Variants of an antibody Fv designed against a GerMN domain-containing protein

Target, a GerMN domain-containing protein: MVMLAGACGVRPTPILPGSAAPTVSVHEVTVYFGSADGTTLVRRTRSHTGSVDNTTAITTLIEGLTDEEKRLGLRTEVPRTSTPVLTVSNLILLPTDMLPLSKLASYQLFCTALANGAAVNGLPSGVDCP

Starting Fv (heavy and light chains prefixed H: and L:, each numbered sequentially; target residues unprefixed): VH: QVQLQESGPGLVKPSETLSLTCTVSGFSVSDHFWHWVRQAPGKGLEWLGVIMPGGSTKYNTPFTSRLTISVDTSKNQFSLKLSSVTAADTAVYYCARFRPLGRDHWGQGTLVTVSS VL: EIVLTQSPDFQSVTPKEKVTITCRASQSILEELHWYQQKPDQSPKLLIKHASELLSGIPSRFSGSGSGTDFTLTINSLEAEDAATYYCQQSYEYPLTFGQGTKLEIK

Modelled complex:
């Protein structure tokens, strides 16, 4: 990158190389929220930049609804937590401060994990994810 | 209204392949989990398997070598093939959609008899 | 695989009486136990989800309870139309499994 600075009031415009092939991958992750009446699960796709591991989709889900998703009337019962979500292989270990989970929260977490190639320890796994 | 309807031959010879189709109305077949369940005459319900969005399947253990569940998105159908049938495969076959929350949907069921 | 064992297999019941059907799971399935009613020549009909959640349109005489391994379906005042076979089913893990069924008849 070349930065130019002008002394006579000309503001330099940094010339960035046309983005080199990203060193940061852009990935899609799938998360599940509840419908407004809580009777169905709604699939949402989010873009994620940076490293992706088996916890990424779950962490995204825990961050909650965007403003647009709130305007759509979507809901979440997944508790927020600042405690890191851990993994062993493809198995997600939830922080104990998220427990107990409501039925909707359990399905949000399981379906989010499943859509992204993971399972969640202690949650039902025979559930149909829309 | 979601509706499921099974179709296929009612009689299949031993050692041949049982083939059934479930026609789905009201939802796209590619967006949901779809199940097959059967019930031998006078017996209980037996889950056969499921196909998931994206095409992944899970089959009940006794059927892993004989059962194929697939989707045809152009016809909005999913299907069951069970190879190498015997008289023990005589049953009413149901297609179904289970939901994590709320009510299920089941087809009417179709009897398939395996007889020479 | 999770085995569900129902009791009794068969029961003949006088109308208006209370009926209790049990389902025992071979391991904990939390509350992932569902109850179905099946009448002759009909598809199974879901009555109760998650052990105790009565679906809309199902008569309030039906109730369910339990968690873990022991579950109960109760019909508090049996009606003639309740003559059917009842199945429990678990969705805790694949393969999905059903109990062997409990047939109720009216005396």

All structures and binding effects described here were predicted by a model, and none was measured experimentally.

The first variant, H:L101N in CDR-H3, scored far below the starting design. H:Leu101 had rested against Thr39 and Tyr107 of the target, and with asparagine there the Fv could not be placed reliably. The two side chains are similar in size, which suggested that the site needed the nonpolar surface of leucine.

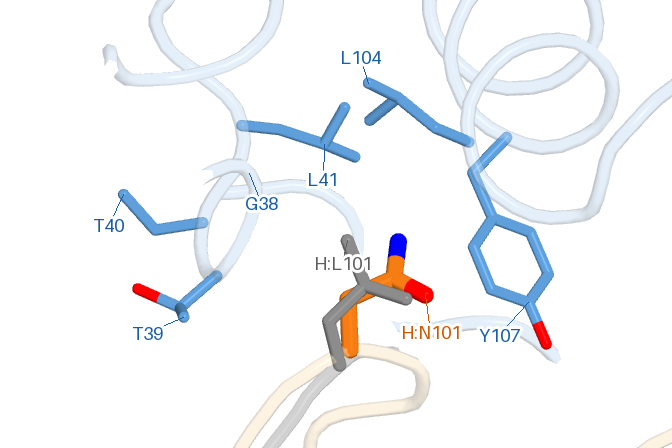
H:L101N overlaid on the earlier pose near Thr39, Leu41 and Tyr107, with the old side chain in gray, the new one in orange and target residues in blue. These views use one predicted model apiece and draw its polar contacts as dashes; only those that persist from model to model count as bonds in the text.

H:L101Y/L:Y92L was predicted to be severely damaging. It put a bulkier ring in place of the leucine beside Thr39 and Tyr107, and removed a CDR-L3 tyrosine that lay against Pro124 and made backbone hydrogen bonds to Ser125 and Gly126. No dependable binding mode emerged, and the effects of the two swaps could not be separated.

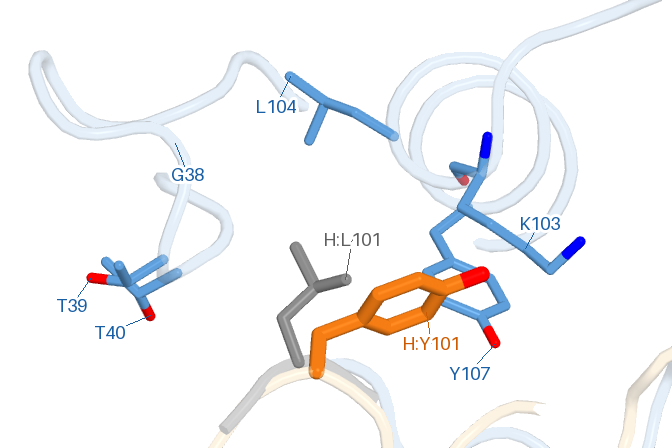
H:L101Y superimposed on the earlier pose, with Thr39, Leu104 and Tyr107.

With L:S91Y in CDR-L3, the design scored far below the start. L:Ser91 had formed a main-chain hydrogen bond with Gly126, whereas the variant had no well-defined position on the target. Tyrosine could in principle make the same bond, so the likely difficulty was fitting a large ring where the two backbones came close.

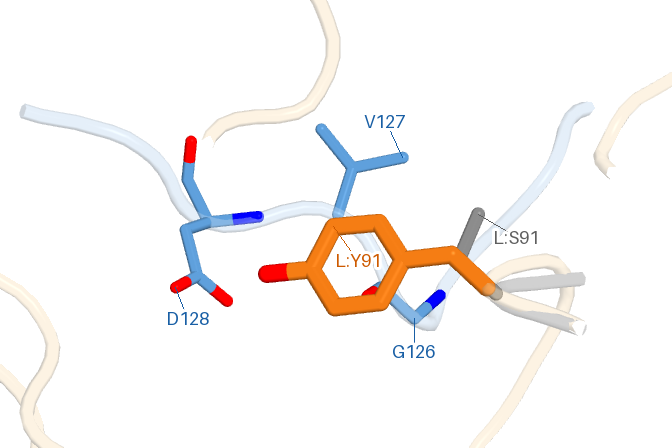
L:S91Y laid onto the earlier pose beside Gly126, Val127 and Asp128.

The pair H:F98L/L:H50F was predicted to be highly damaging. H:Phe98 in CDR-H3 had only grazed Asp128, while L:His50 in CDR-L2 had contacted Lys103 and Tyr107 and hydrogen-bonded to the latter. A phenylalanine side chain cannot supply that bond, but the modelled complex was too uncertain to interpret, and either swap could have been responsible.

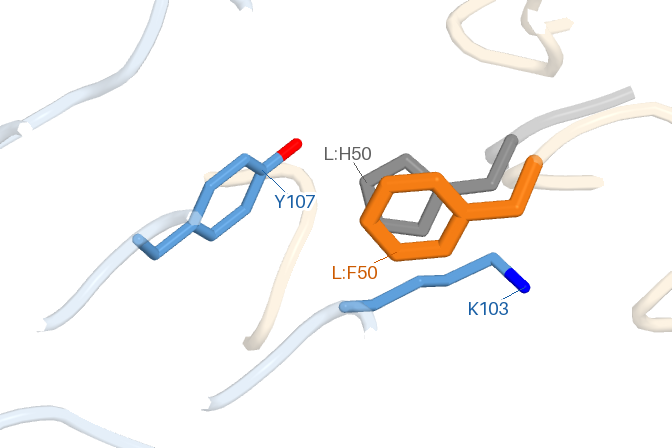
L:H50F with target residues Lys103 and Tyr107.

H:F33E, in CDR-H1, scored far below the starting design. The ring of H:Phe33 had lain against Asp128 and Cys129, and no convincing complex was obtained with glutamate. The swap probably both removed useful packing and brought a negative charge up to the carboxylate of Asp128.

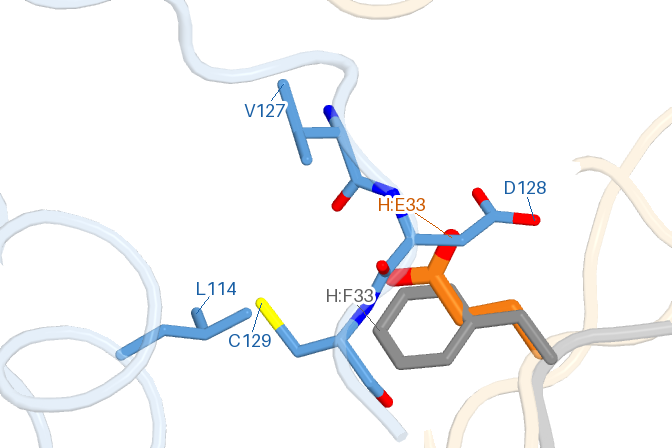
H:F33E overlaid on the earlier pose near Leu114, Asp128 and Cys129.

The single swap H:F98M was predicted to be damaging. Methionine made the same marginal contact with Asp128 as phenylalanine, and H:Leu101 even gained a contact with Leu41, so the interface did not explain the result. The aromatic ring may instead have supported the base of CDR-H3.

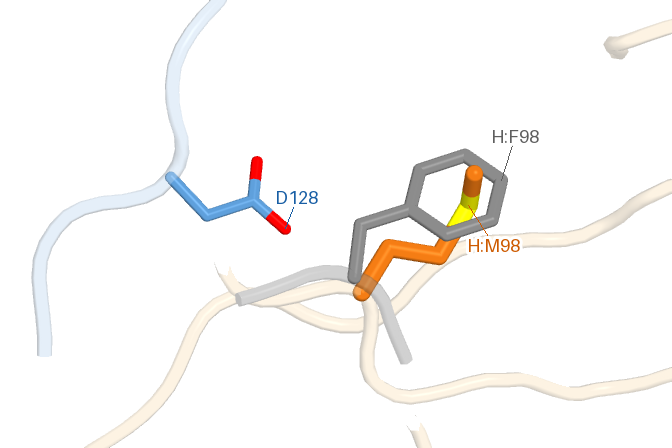
H:F98M beside target Asp128.

At the same position, H:F98K scored far below the start, which remained the current lead. Although lysine might in principle have paired with nearby Asp128, the Fv no longer adopted a reliable pose. This was consistent with a structural role for H:Phe98 that nonpolar methionine partly filled and a charged side chain did not.

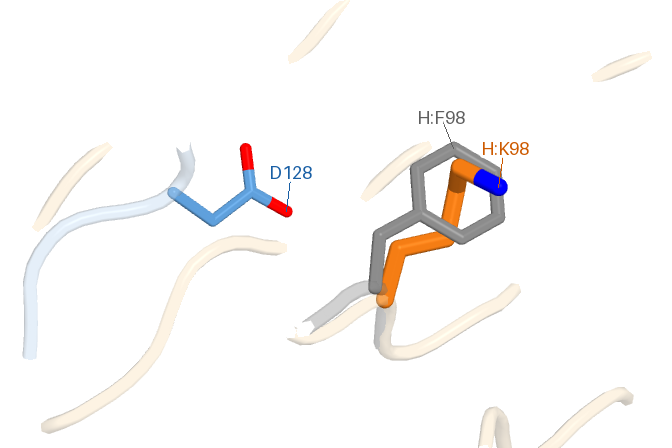
H:F98K beside target Asp128.

L:Y92V was predicted to be severely damaging on its own. The tyrosine had contacted Pro124 and bonded through its backbone to Ser125 and Gly126, but the valine variant could not be positioned with confidence. Valine branches close to the main chain and may have distorted the stretch of CDR-L3 that made those bonds.

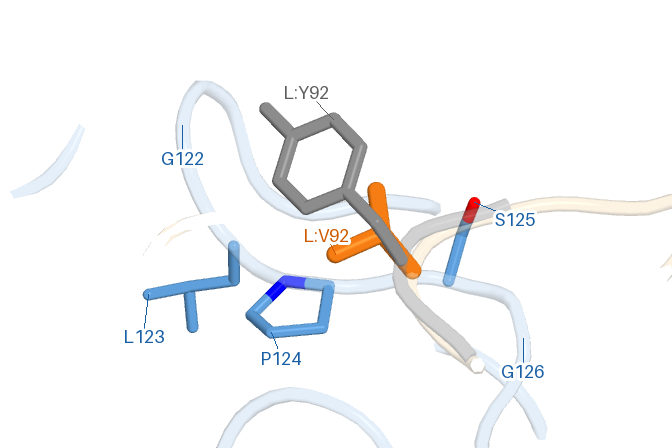
L:Y92V superimposed on the earlier pose, with Pro124, Ser125 and Gly126.

H:F33W scored above the starting design and became the current lead. Tryptophan kept the contacts of phenylalanine with Asp128 and Cys129, reached Leu114 and added a hydrogen bond to the Cys129 backbone. Elsewhere, L:Tyr94 came into contact with Ser125. The indole probably suited this site because it combines a broader aromatic face with an NH donor that phenylalanine lacks.

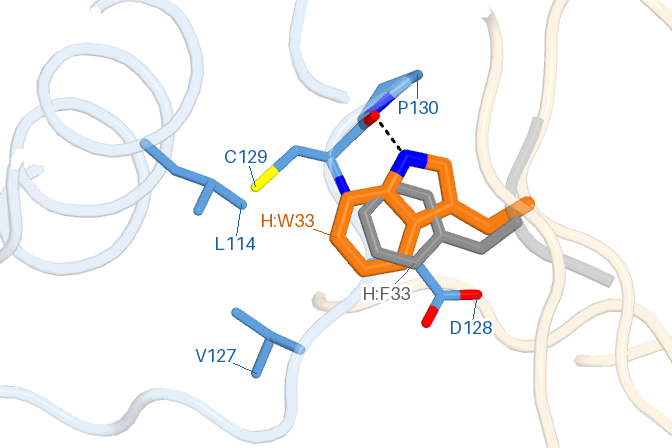
H:F33W among Leu114, Asp128, Cys129 and Pro130.

Added to that design, H:R99N in CDR-H3 was predicted to be advantageous and was carried forward. The arginine had made no persistent contact with the target, whereas asparagine hydrogen-bonded to the backbone of Thr39. A short amide plausibly anchored the loop at little cost in side-chain freedom.

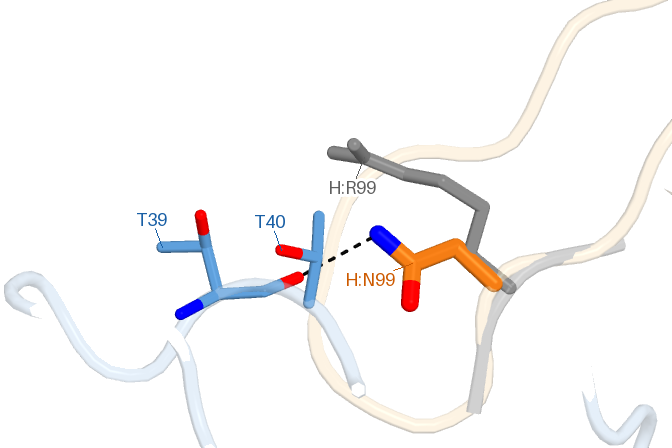
H:R99N near Thr39 and Thr40.

The CDR-L1 swap L:E32G scored far below the current lead. L:Glu32 had hydrogen-bonded to Tyr107 and lain against both that residue and Pro124, and glycine kept none of these interactions. L:Leu30 also lost its contact with Pro124, and a new contact between L:Glu53 and Lys103 did not compensate. The glutamate appeared to matter because it spanned the target's helix and the adjacent loop, although added backbone flexibility may also have contributed.

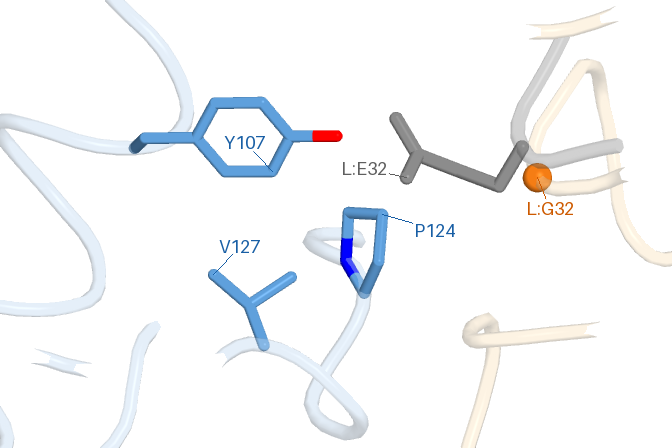
L:E32G with Tyr107, Pro124 and Val127.

H:P53R/L:Y94H scored above the current lead and replaced it. In CDR-H2, H:Pro53 had made no lasting contact, while arginine reached Arg43 and Pro130, at the price of bringing two positive charges close. In CDR-L3, histidine retained the contact of L:Tyr94 with Gly126 but gave up the contact with Ser125 and a hydrogen bond to Asp128. The added packing may have outweighed these costs, but neither swap was tested alone, so the gain could be assigned only to the pair.

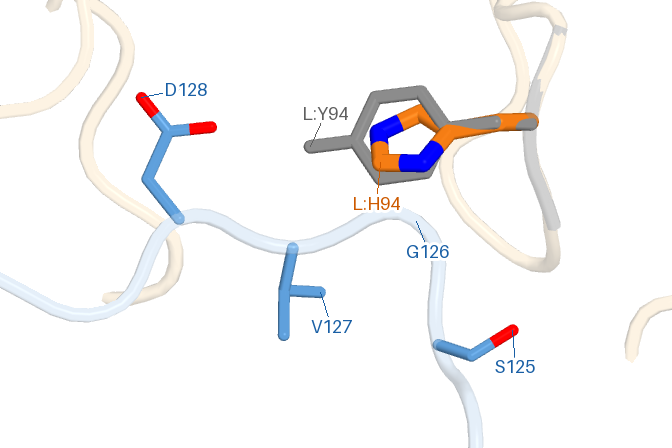
L:Y94H alongside Ser125, Gly126 and Asp128.

H:D31T/L:Y92K was predicted to be tolerated, scoring about level with the current lead, and was not kept. Position H:31 in CDR-H1 only brushed Pro130 with either residue, and neighboring H:His32 gained a contact with that proline. L:Lys92 lost the tyrosine's packing against Pro124 but preserved the backbone hydrogen bonds to Ser125 and Gly126. Taken with the valine variant, this suggested that main-chain geometry mattered more at L:92 than the ring did, although the two were tested in different backgrounds.

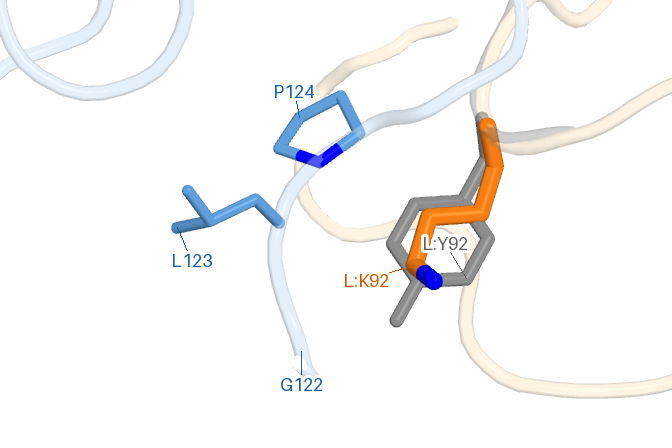
L:Y92K near Gly122, Leu123 and Pro124.

The combination H:R53E/H:G102Y was predicted to be highly damaging. Glutamate might have been expected to pair with Arg43, but the Fv shifted on the target. Residue H:53 left Arg43 and Pro130 and hydrogen-bonded to Tyr107, while H:Tyr102 in CDR-H3 met Leu114, where the glycine had only skimmed Thr39. The salt bridge from L:Glu31 to Lys103 was lost. The tyrosine may have been too large for the original pose, but its effect could not be distinguished from that of the charge reversal.

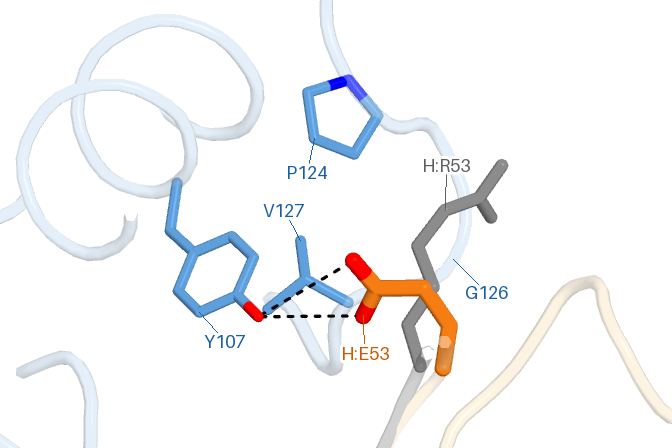
H:R53E with the earlier binder laid onto the new pose, near Tyr107, Pro124 and Val127.

H:P100A, in CDR-H3, scored about the same as the current lead, which therefore kept its proline. Alanine lay against Tyr107 and Val127 just as proline had. A small nonpolar side chain seemed to be enough here, with no evident need for the backbone constraint of the proline ring.

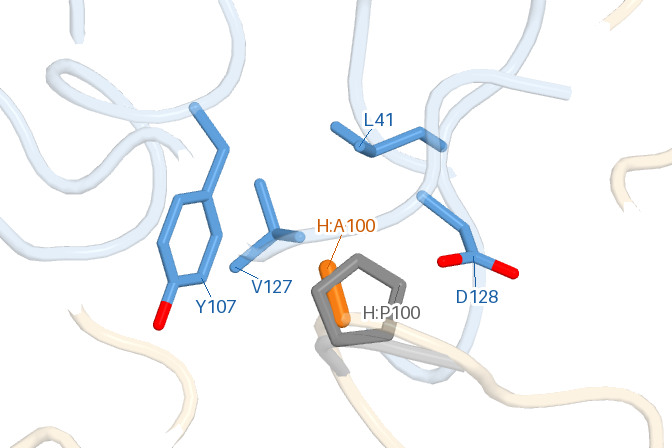
H:P100A among Leu41, Tyr107, Val127 and Asp128.

The variant H:H35R/H:G102N scored below the current lead and was set aside. In CDR-H1, the hydrogen bond and packing between H:His35 and Asp128 gave way to an arginine salt bridge, and H:Asn102 made fuller contact with Thr39 than glycine had. Contacts also appeared between H:His32 and Pro130 and between L:His50 and Tyr107. These apparent gains did not account for the outcome. Crowding by the longer arginine or the loss of glycine's backbone freedom were possible causes, and neither was isolated.

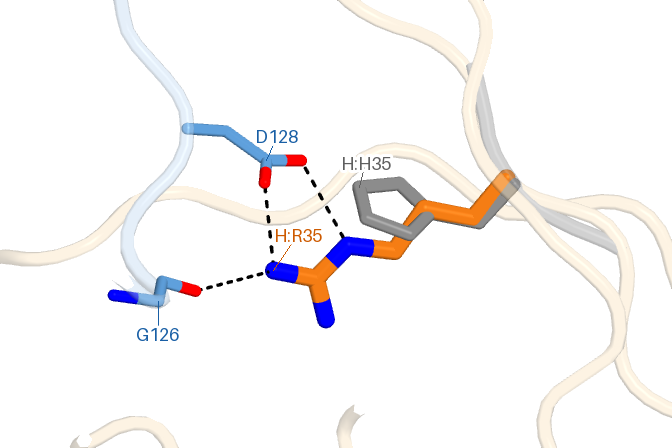
H:H35R near Gly126 and Asp128.

L:E93T in CDR-L3 was predicted to be tolerated, with no clear change, and was not carried forward. Glutamate and threonine both made only glancing contact with Ser125 and Gly126, which suggested that the negative charge at this position contributed little.

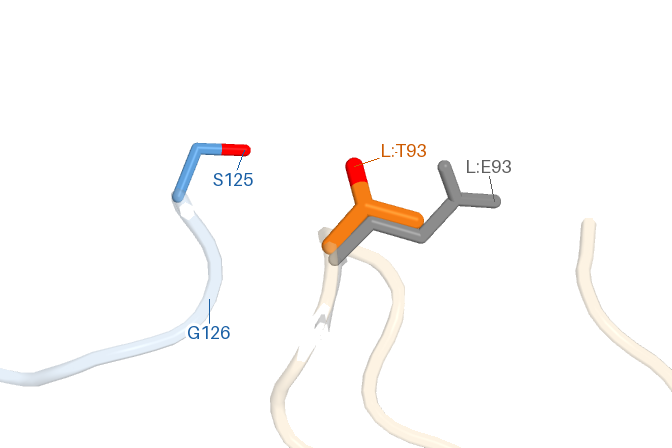
L:E93T beside Ser125 and Gly126.

The best design overall carried H:F33W/H:P53R/H:R99N/L:Y94H. It scored far above the start, and its interface was predicted with confidence.

Its sequence was: VH: QVQLQESGPGLVKPSETLSLTCTVSGFSVSDHWWHWVRQAPGKGLEWLGVIMRGGSTKYNTPFTSRLTISVDTSKNQFSLKLSSVTAADTAVYYCARFNPLGRDHWGQGTLVTVSS VL: EIVLTQSPDFQSVTPKEKVTITCRASQSILEELHWYQQKPDQSPKLLIKHASELLSGIPSRFSGSGSGTDFTLTINSLEAEDAATYYCQQSYEHPLTFGQGTKLEIK

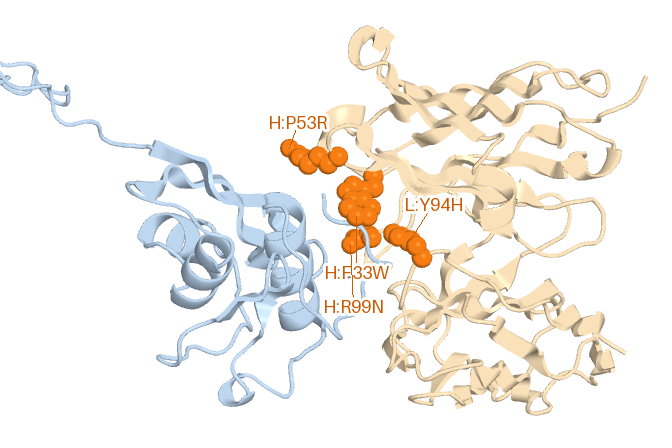
The whole final complex, with the target in pale blue, the binder in pale orange and the side chains that differ from the start as orange spheres.

Overall, the predictions favored a binder that held the target's C-terminal loop, from Pro124 to Pro130, together with the helical residues Lys103 and Tyr107 and the loop around Thr39. On the heavy chain, they favored tryptophan at H:33 against Leu114, Asp128 and Cys129, a short hydrogen-bonding amide at H:99, a small nonpolar residue at H:100, and leucine at H:101 between Tyr107 and the Thr39 to Leu41 segment. Phenylalanine was preferred at H:98 despite its slight contact. Histidine at H:35, bonded to Asp128, and the pairing of H:Arg53 with L:His94 were supported only by double swaps.

On the light chain, the favored design used L:Glu32 and L:His50 to hydrogen-bond to Tyr107, and acidic residues at L:31 and L:53 to form salt bridges with Lys103. The backbone of L:91 and L:92 bonded to that of the Ser125 and Gly126 segment, with L:Leu30 against Pro124 and L:His94 and L:Leu96 against Gly126. The predictions left some latitude at H:31, H:100 and L:93. They disfavored an acid at H:33, lysine or methionine at H:98, a polar amide at H:101, glycine at L:32, a bulky ring at L:91 and valine at L:92.